# Side-chain swaps in a minibinder against signal peptidase I

The target is signal peptidase I from Actinomycetota, an enzyme that cleaves signal peptides from exported proteins. The sequence used may be a single domain. Its site consists of largely hydrophobic strands and adjoining loops that carry basic residues.

Target sequence: MSKFGRFGLVAVAGESMEPTFLNGDWLLVIWGAALKATNAVVIEREDRPGVFLVKRITRIENGKYWVEGDNKNRSTDSRTWGTLDEKEIVARVILRVRKGR

Starting binder, 92 residues: SNNRSSMRVDDDSEILLAASENHVAVAVYDDDEREIIVVLVEVDDDDVTVEYRRVDLGGSLDGATVTLYYDPDTDTFVLDVLTDNGLYRYVF

Predicted structure:
Amino acid sequence: MSKFGRFGLVAVAGESMEPTFLNGDWLLVIWGAALKATNAVVIEREDRPGVFLVKRITRIENGKYWVEGDNKNRSTDSRTWGTLDEKEIVARVILRVRKGR
Amino acid sequence: SNNRSSMRVDDDSEILLAASENHVAVAVYDDDEREIIVVLVEVDDDDVTVEYRRVDLGGSLDGATVTLYYDPDTDTFVLDVLTDNGLYRYVF
């Protein structure tokens, strides 16, 4: 439970979600939310604690999550890592609240 | 939940957030339009409802103090904007 209840703000770093989200964009997120294919999400891979990335769930198979950046050519994602566990999906993106600079 | 946050308008990167259990309000200063955008969000499982409000005081808000909080007694969000010309209160 965060200080804002289930809600938080995250800043986008890098190009992997272009053109949907740009470097420096601020996103409103909800922690521990229900997840569906097509959701943009914040992930924290188990083998990379403290590293948060924004990706899109493109499919869900047997309780596992396949994620890709919207900018396929500039994203390292499940095409390299394989599927993620649900615990590695830490938040769902609700919307961009402000564009970056 | 977080009941109160504040900023001073002299950096257009500042973002305020206040939340209840299923509702969140976000206030963002839009330096280009010289107004505050209040984003009101309700989340119920998969369902997300978003409303936008614009607060335009007819001039620059540089140097203003903006406070956003949730009032549990009225189940509303309150935006207070303190300027050289006075305190302006918006309720959502």

All structures and outcomes here are computed, and none has been checked by experiment. Each step alters the incumbent, the best design so far, and is compared with it. Swaps always name binder residues.

## Step 1: A19R and V48L

Together, A19R and V48L give a large predicted loss. In the incumbent, A19 only grazes target F4 and F7, and V48 lies at the edge of target R92 and I94. The variant cannot be placed reliably, so its contacts are unknown. A long, charged arginine may suit the phenylalanines poorly, but either swap could be responsible. Both are dropped.

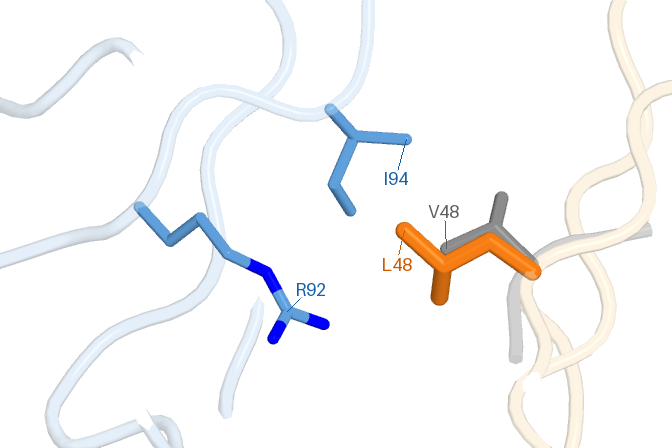
V48L, laid onto the earlier design's pose near target R92 and I94, with the old side chain gray, the new one orange and target residues blue. Here and below, any dashes link polar atoms that lie close in one sampled model; the text counts only contacts that most of the models share.

## Step 2: A19V and D46Y

The pair A19V and D46Y ranks about level. Valine reaches further than alanine and rests against target F4 and F7. Loop residue 46 gives up salt bridges to target K36 and R92 and lays its new ring along A34, L35 and K36. Added packing may offset the lost charge pairing. The incumbent stays.

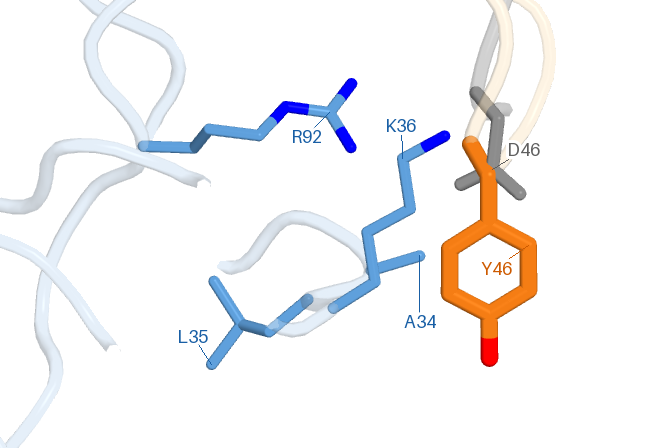
D46Y beside target A34, L35, K36 and R92.

## Step 3: I15P and V24A

Combining I15P with V24A is computed to be favorable. Binder I15 touches target L9, W26, V97 and R98, whereas proline keeps only W26. On strand 3, alanine retains target F7 but loses L28. Meanwhile binder E14, L17 and A19 gain contacts with target W26, F7 and F4, respectively. Proline may stiffen its loop in a useful shape, though this step cannot separate the swaps. Both are carried forward.

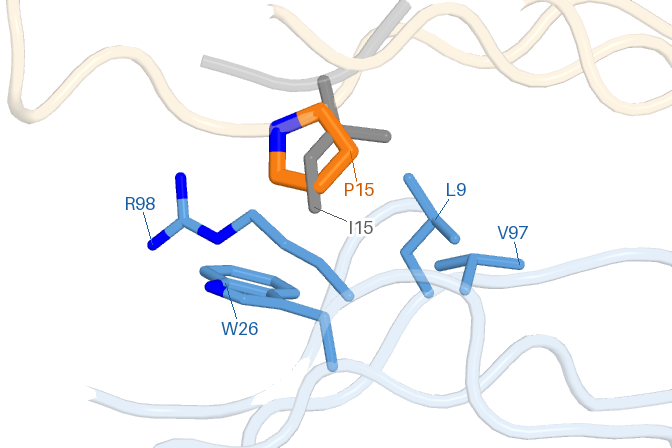
I15P among target L9, W26, V97 and R98.

## Step 4: P15K

With P15K, the design ranks far lower. Lysine still meets target W26 and also reaches R98, bringing like charges together. Binder S13 loses its backbone hydrogen bond to that arginine, and binder E14 and V26 lose target W26 and L9, respectively. Repulsion, a looser loop or both could account for this. Proline stays.

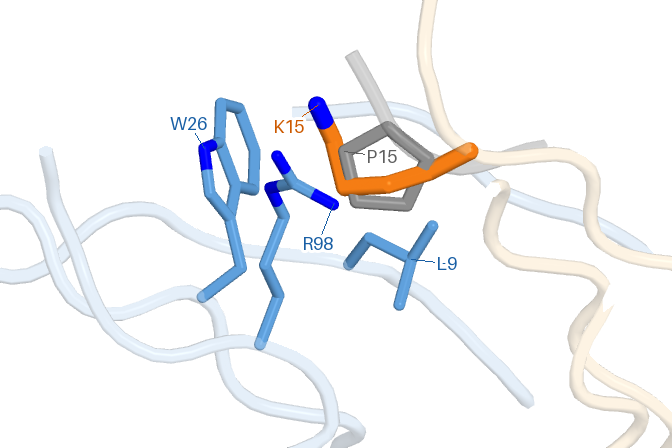
P15K with target L9, W26 and R98.

## Step 5: E14V

The predicted effect of E14V is neutral. Glutamate and valine both lean on target W26 from the binder's loop, which suggests that this contact needs no charge. The swap is not kept.

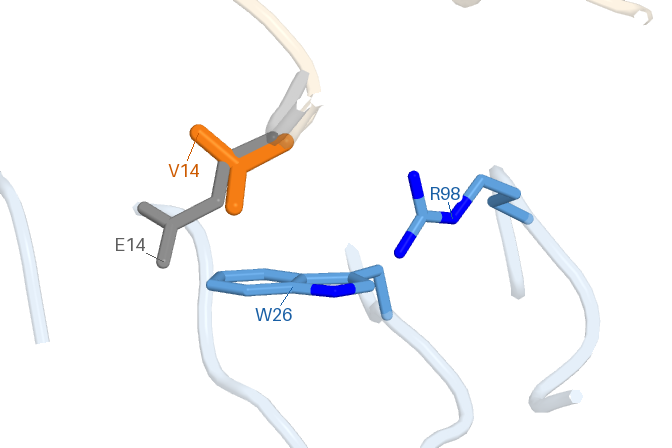
E14V near target W26 and R98.

## Step 6: H23M

H23M leaves the ranking essentially unchanged. Either side chain only brushes target F7, so this strand 3 position seems too peripheral to profit from a hydrophobic residue. Histidine remains.

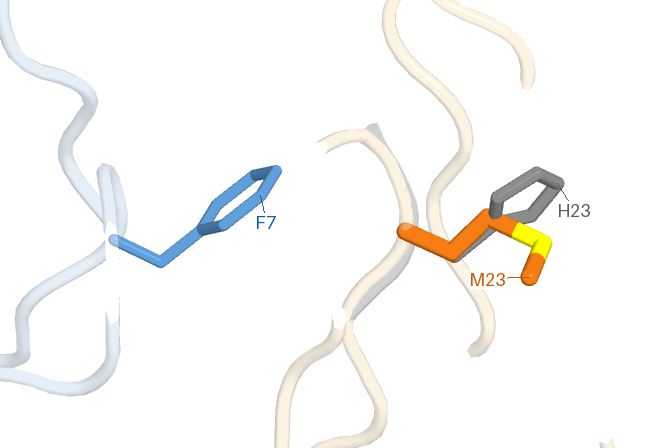
H23M beside target F7.

## Step 7: V41G and D46W

V41G with D46W is computed to be strongly unfavorable. Glycine removes the strand 4 side chain that covers target L28. Tryptophan trades a salt bridge with target R92 for packing along A34, L35 and K36. New contacts from binder A24 to target L28 and from binder V39 to target L95 do not compensate. Since tyrosine at 46 is tolerated in step 2, suspicion falls on glycine, a poor strand former, although it is not tested alone. Neither swap is kept.

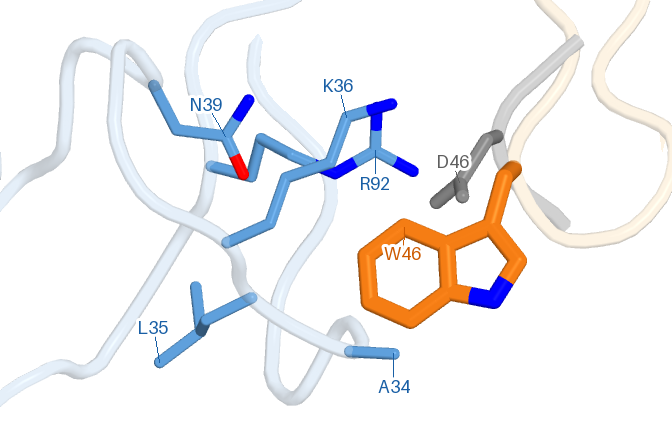
D46W with target A34, L35, K36, N39 and R92.

## Step 8: L17M and V43Y

L17M and V43Y bring a predicted loss. On strand 2, methionine holds target F7, G8 and L9 but releases F4. On strand 4, tyrosine keeps target F7 and I30 and adds R6. Binder E21 loses its backbone hydrogen bond to that arginine, and binder V26 leaves target L28. The longer side chains may fit this patch less neatly than the branched originals, which stay.

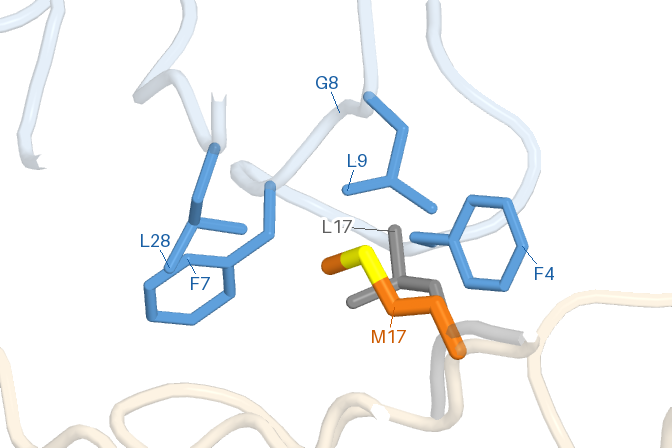
L17M among target F4, F7, G8, L9 and L28.

## Step 9: S13L and A19P

The variant with S13L and A19P ranks lower. Leucine preserves the backbone hydrogen bond to target R98. Proline keeps target F7 but loses F4, and the backbone bond between binder E21 and target R6 disappears. Proline lacks an amide hydrogen and may distort strand 2, though a cost from leucine cannot be excluded. Both are dropped.

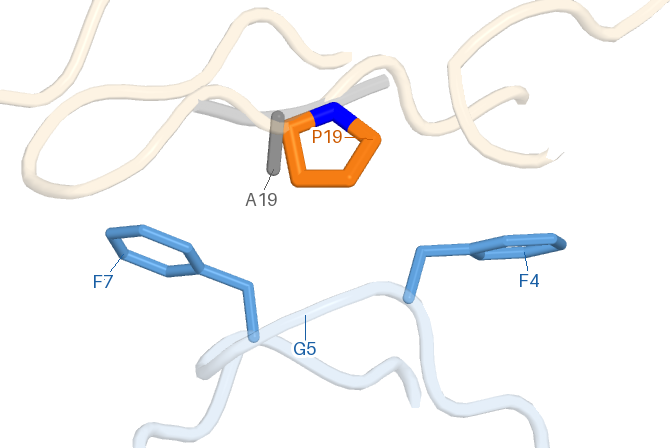
A19P near target F4, G5 and F7.

## Step 10: E21R and D45S

For the loop swaps E21R and D45S, the predicted effect is negative. The original acids make backbone hydrogen bonds to target R6 and R92, respectively. The new arginine merely skims target R6 and F7, while serine has no lasting contact. Binder S13 also loses its bond to target R98. A more positive binder plausibly suits this basic rim less well, and the incumbent stands.

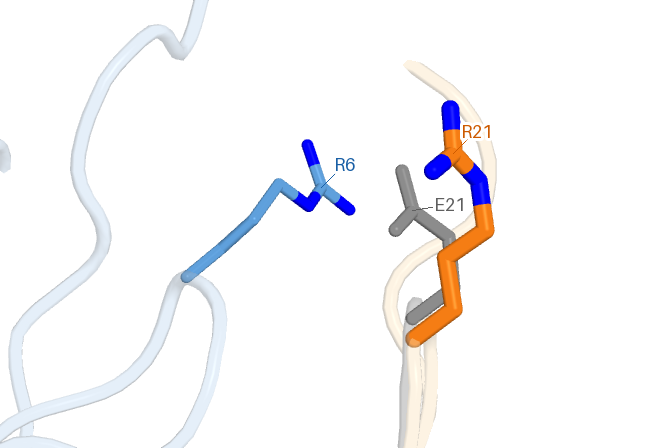
E21R beside target R6.

## Step 11: A24V

The reversion A24V is computed to be neutral. Valine adds target L28 to its contact with F7, and binder D46 regains a salt bridge to target K36, but binder A19, V26 and V43 each lose some packing. Because the two residues rank alike here, the gain in step 3 probably comes from I15P. Alanine stays.

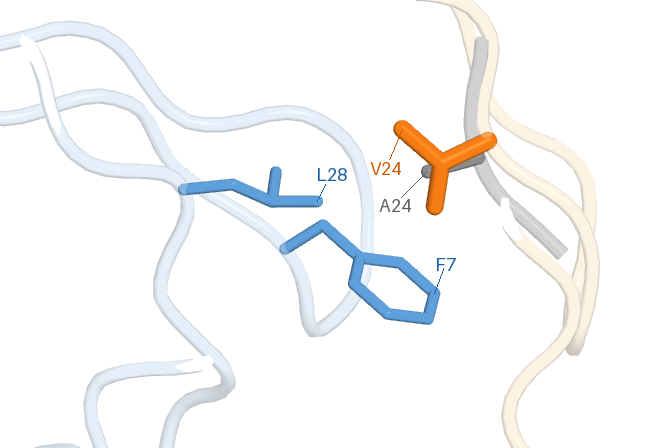
A24V with target F7 and L28.

## Step 12: V28Y

V28Y yields a predicted gain. Valine on strand 3 simply rests against target V97 and R98. Tyrosine stays against R98 and forms a hydrogen bond to the backbone of V97, a combination of ring packing and polar bonding that likely explains the improvement. Target L28 now meets binder A24 instead of V26, and binder D46 pairs with target K36. This variant becomes the incumbent.

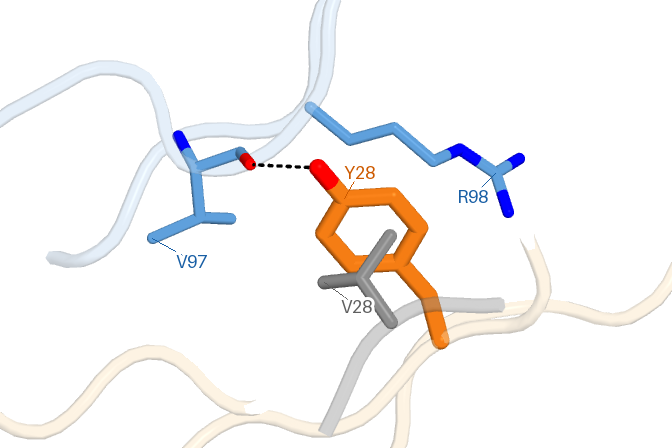
V28Y beside target V97 and R98.

## Step 13: R4H

R4H makes no appreciable difference to the ranking. This loop near the binder's N terminus hardly reaches target F4 with either residue, so there is little interaction to alter. Arginine is retained.

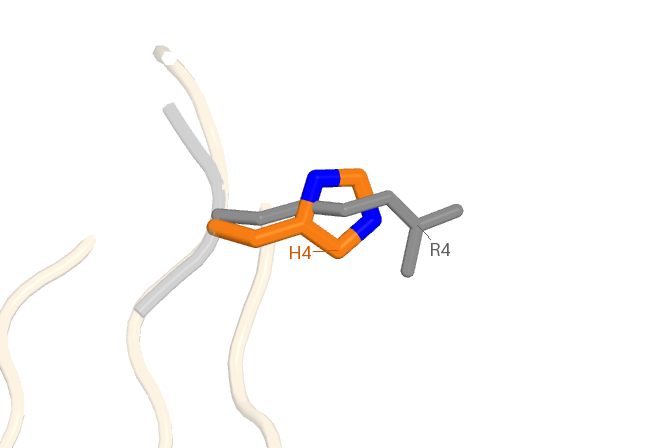
R4H, with no target residue close enough to be drawn.

## Step 14: N3W and V39Y

Introducing N3W and V39Y is computed to be unfavorable. Tryptophan makes less contact with target F4 than the loop's asparagine does. On strand 4, tyrosine presses against target L95 and V97, which valine only approaches. Binder V26, Y28 and D46 gain contacts, but S13 and P15 lose theirs with target R98, and binder A24 leaves target L28. The added bulk may shift how the binder sits. Neither swap is kept.

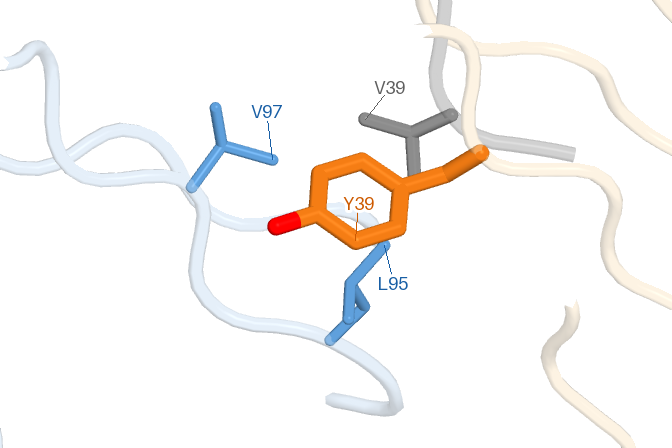
V39Y near target L95 and V97.

## Step 15: R4Y and H23I

R4Y and H23I together rank alongside the incumbent. Positions 4 and 23 remain on the fringes of target F4 and F7, respectively. Binder E21 loses its backbone bond and salt bridge to target R6, and binder A24 loses target L28, which suggests that these contacts are dispensable here. The incumbent is unchanged.

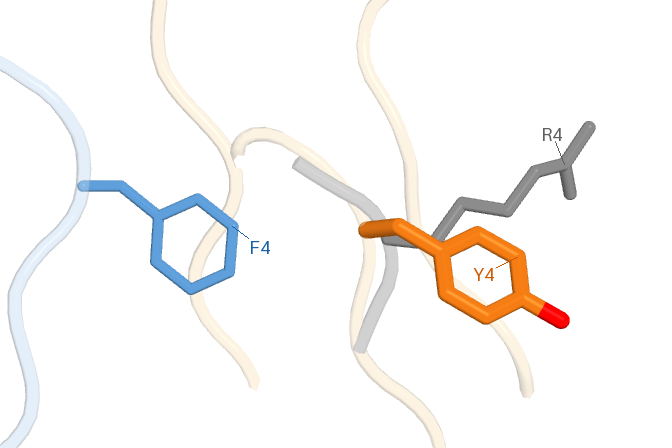
R4Y near target F4.

## Step 16: E14D

E14D produces neither a predicted gain nor a loss. The shorter acid still touches target W26, as glutamate and valine do. The salt bridge from binder E21 to target R6 again lapses without evident cost. Glutamate stays.

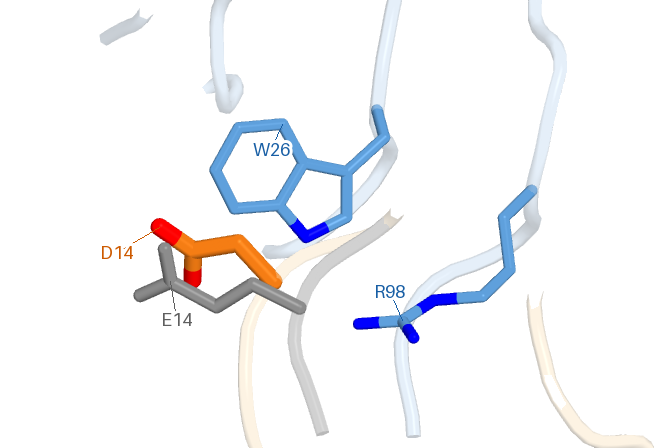
E14D with target W26 and R98.

## Step 17: D12E and Y28G

The predicted effect of D12E with Y28G is strongly negative. Loop residue 12 still touches target R101 but no longer forms a salt bridge, although binder D11 gains a backbone bond there. Glycine at 28 forfeits both the hydrogen bond to target V97 and the packing against R98. Step 12 makes the missing tyrosine a likely cause, but D12E may contribute. Both are dropped.

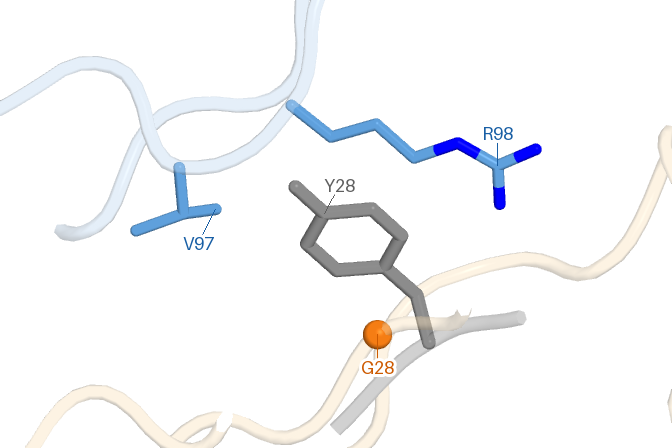
Y28G beside target V97 and R98.

## Step 18: P15I and Y28I

With P15I and Y28I, the design ranks far lower. Binder I15 adds target L9 to the contacts with W26 and R98, while binder E14, A24 and V26 lose contacts. Binder I28 touches target V97 but lacks tyrosine's hydrogen bond and its contact with R98. New packing elsewhere does not compensate. The result agrees with steps 3 and 12, suggesting that loop shape and polar bonding matter more here than extra aliphatic surface. Neither swap is kept.

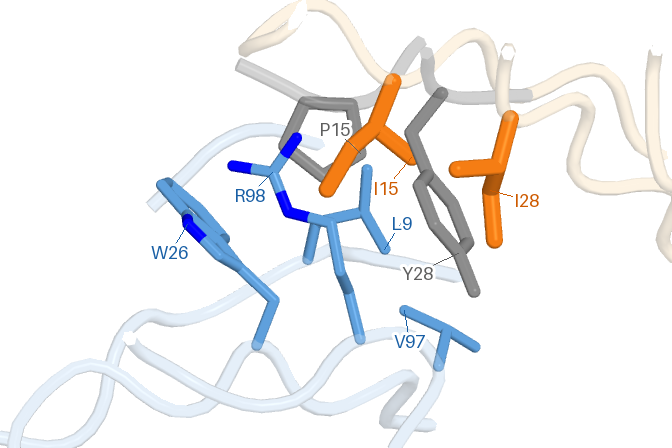
P15I and Y28I among target L9, W26, V97 and R98.

## The design with I15P, V24A and V28Y

The best design overall is the incumbent from step 12. It ranks far higher than the start, and its interface is predicted with confidence.

Final sequence: SNNRSSMRVDDDSEPLLAASENHAAVAYYDDDEREIIVVLVEVDDDDVTVEYRRVDLGGSLDGATVTLYYDPDTDTFVLDVLTDNGLYRYVF

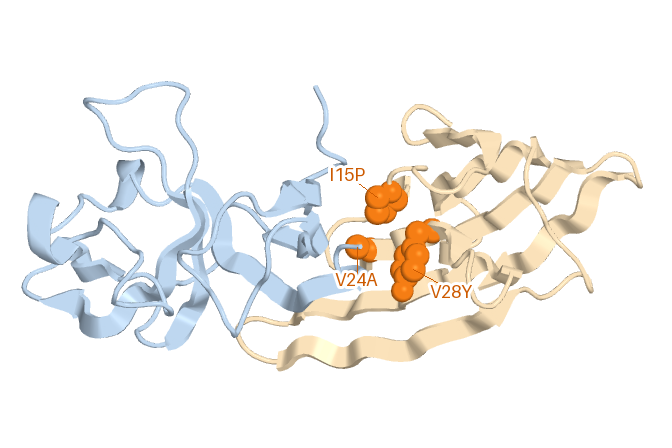
The whole final complex, with the target pale blue, the binder pale orange and the side chains changed by I15P, V24A and V28Y as orange spheres.

## What this target wants from a binder

The predictions favor a sheet of compact hydrophobic side chains. Binder L17, A19, A24, V26, V41 and V43 cover the target patch formed by F4, F7, L9, L28 and I30, while binder V48 and V50 meet target I94 and L95. Alanine and valine serve equally at 24, and perhaps at 19.

The clearest preferences lie beside target W26, V97 and R98: proline at binder position 15 and tyrosine at 28. Nearby, binder S13 makes a backbone bond to target R98, and every variant that loses it ranks lower. Around the rim, binder D12, E21 and D46 pair with target R101, R6 and K36/R92, respectively, although the salt bridges from 21 and 46 appear dispensable. Binder positions 4, 14 and 23 tolerate the swaps tried.

The predictions argue against lysine at 15. On the less direct evidence of paired swaps, they also disfavor glycine or proline in the contacting strands, bulky residues at 19, 39 or 43, and a more positive rim. Additional contacts alone do not reliably improve predicted binding.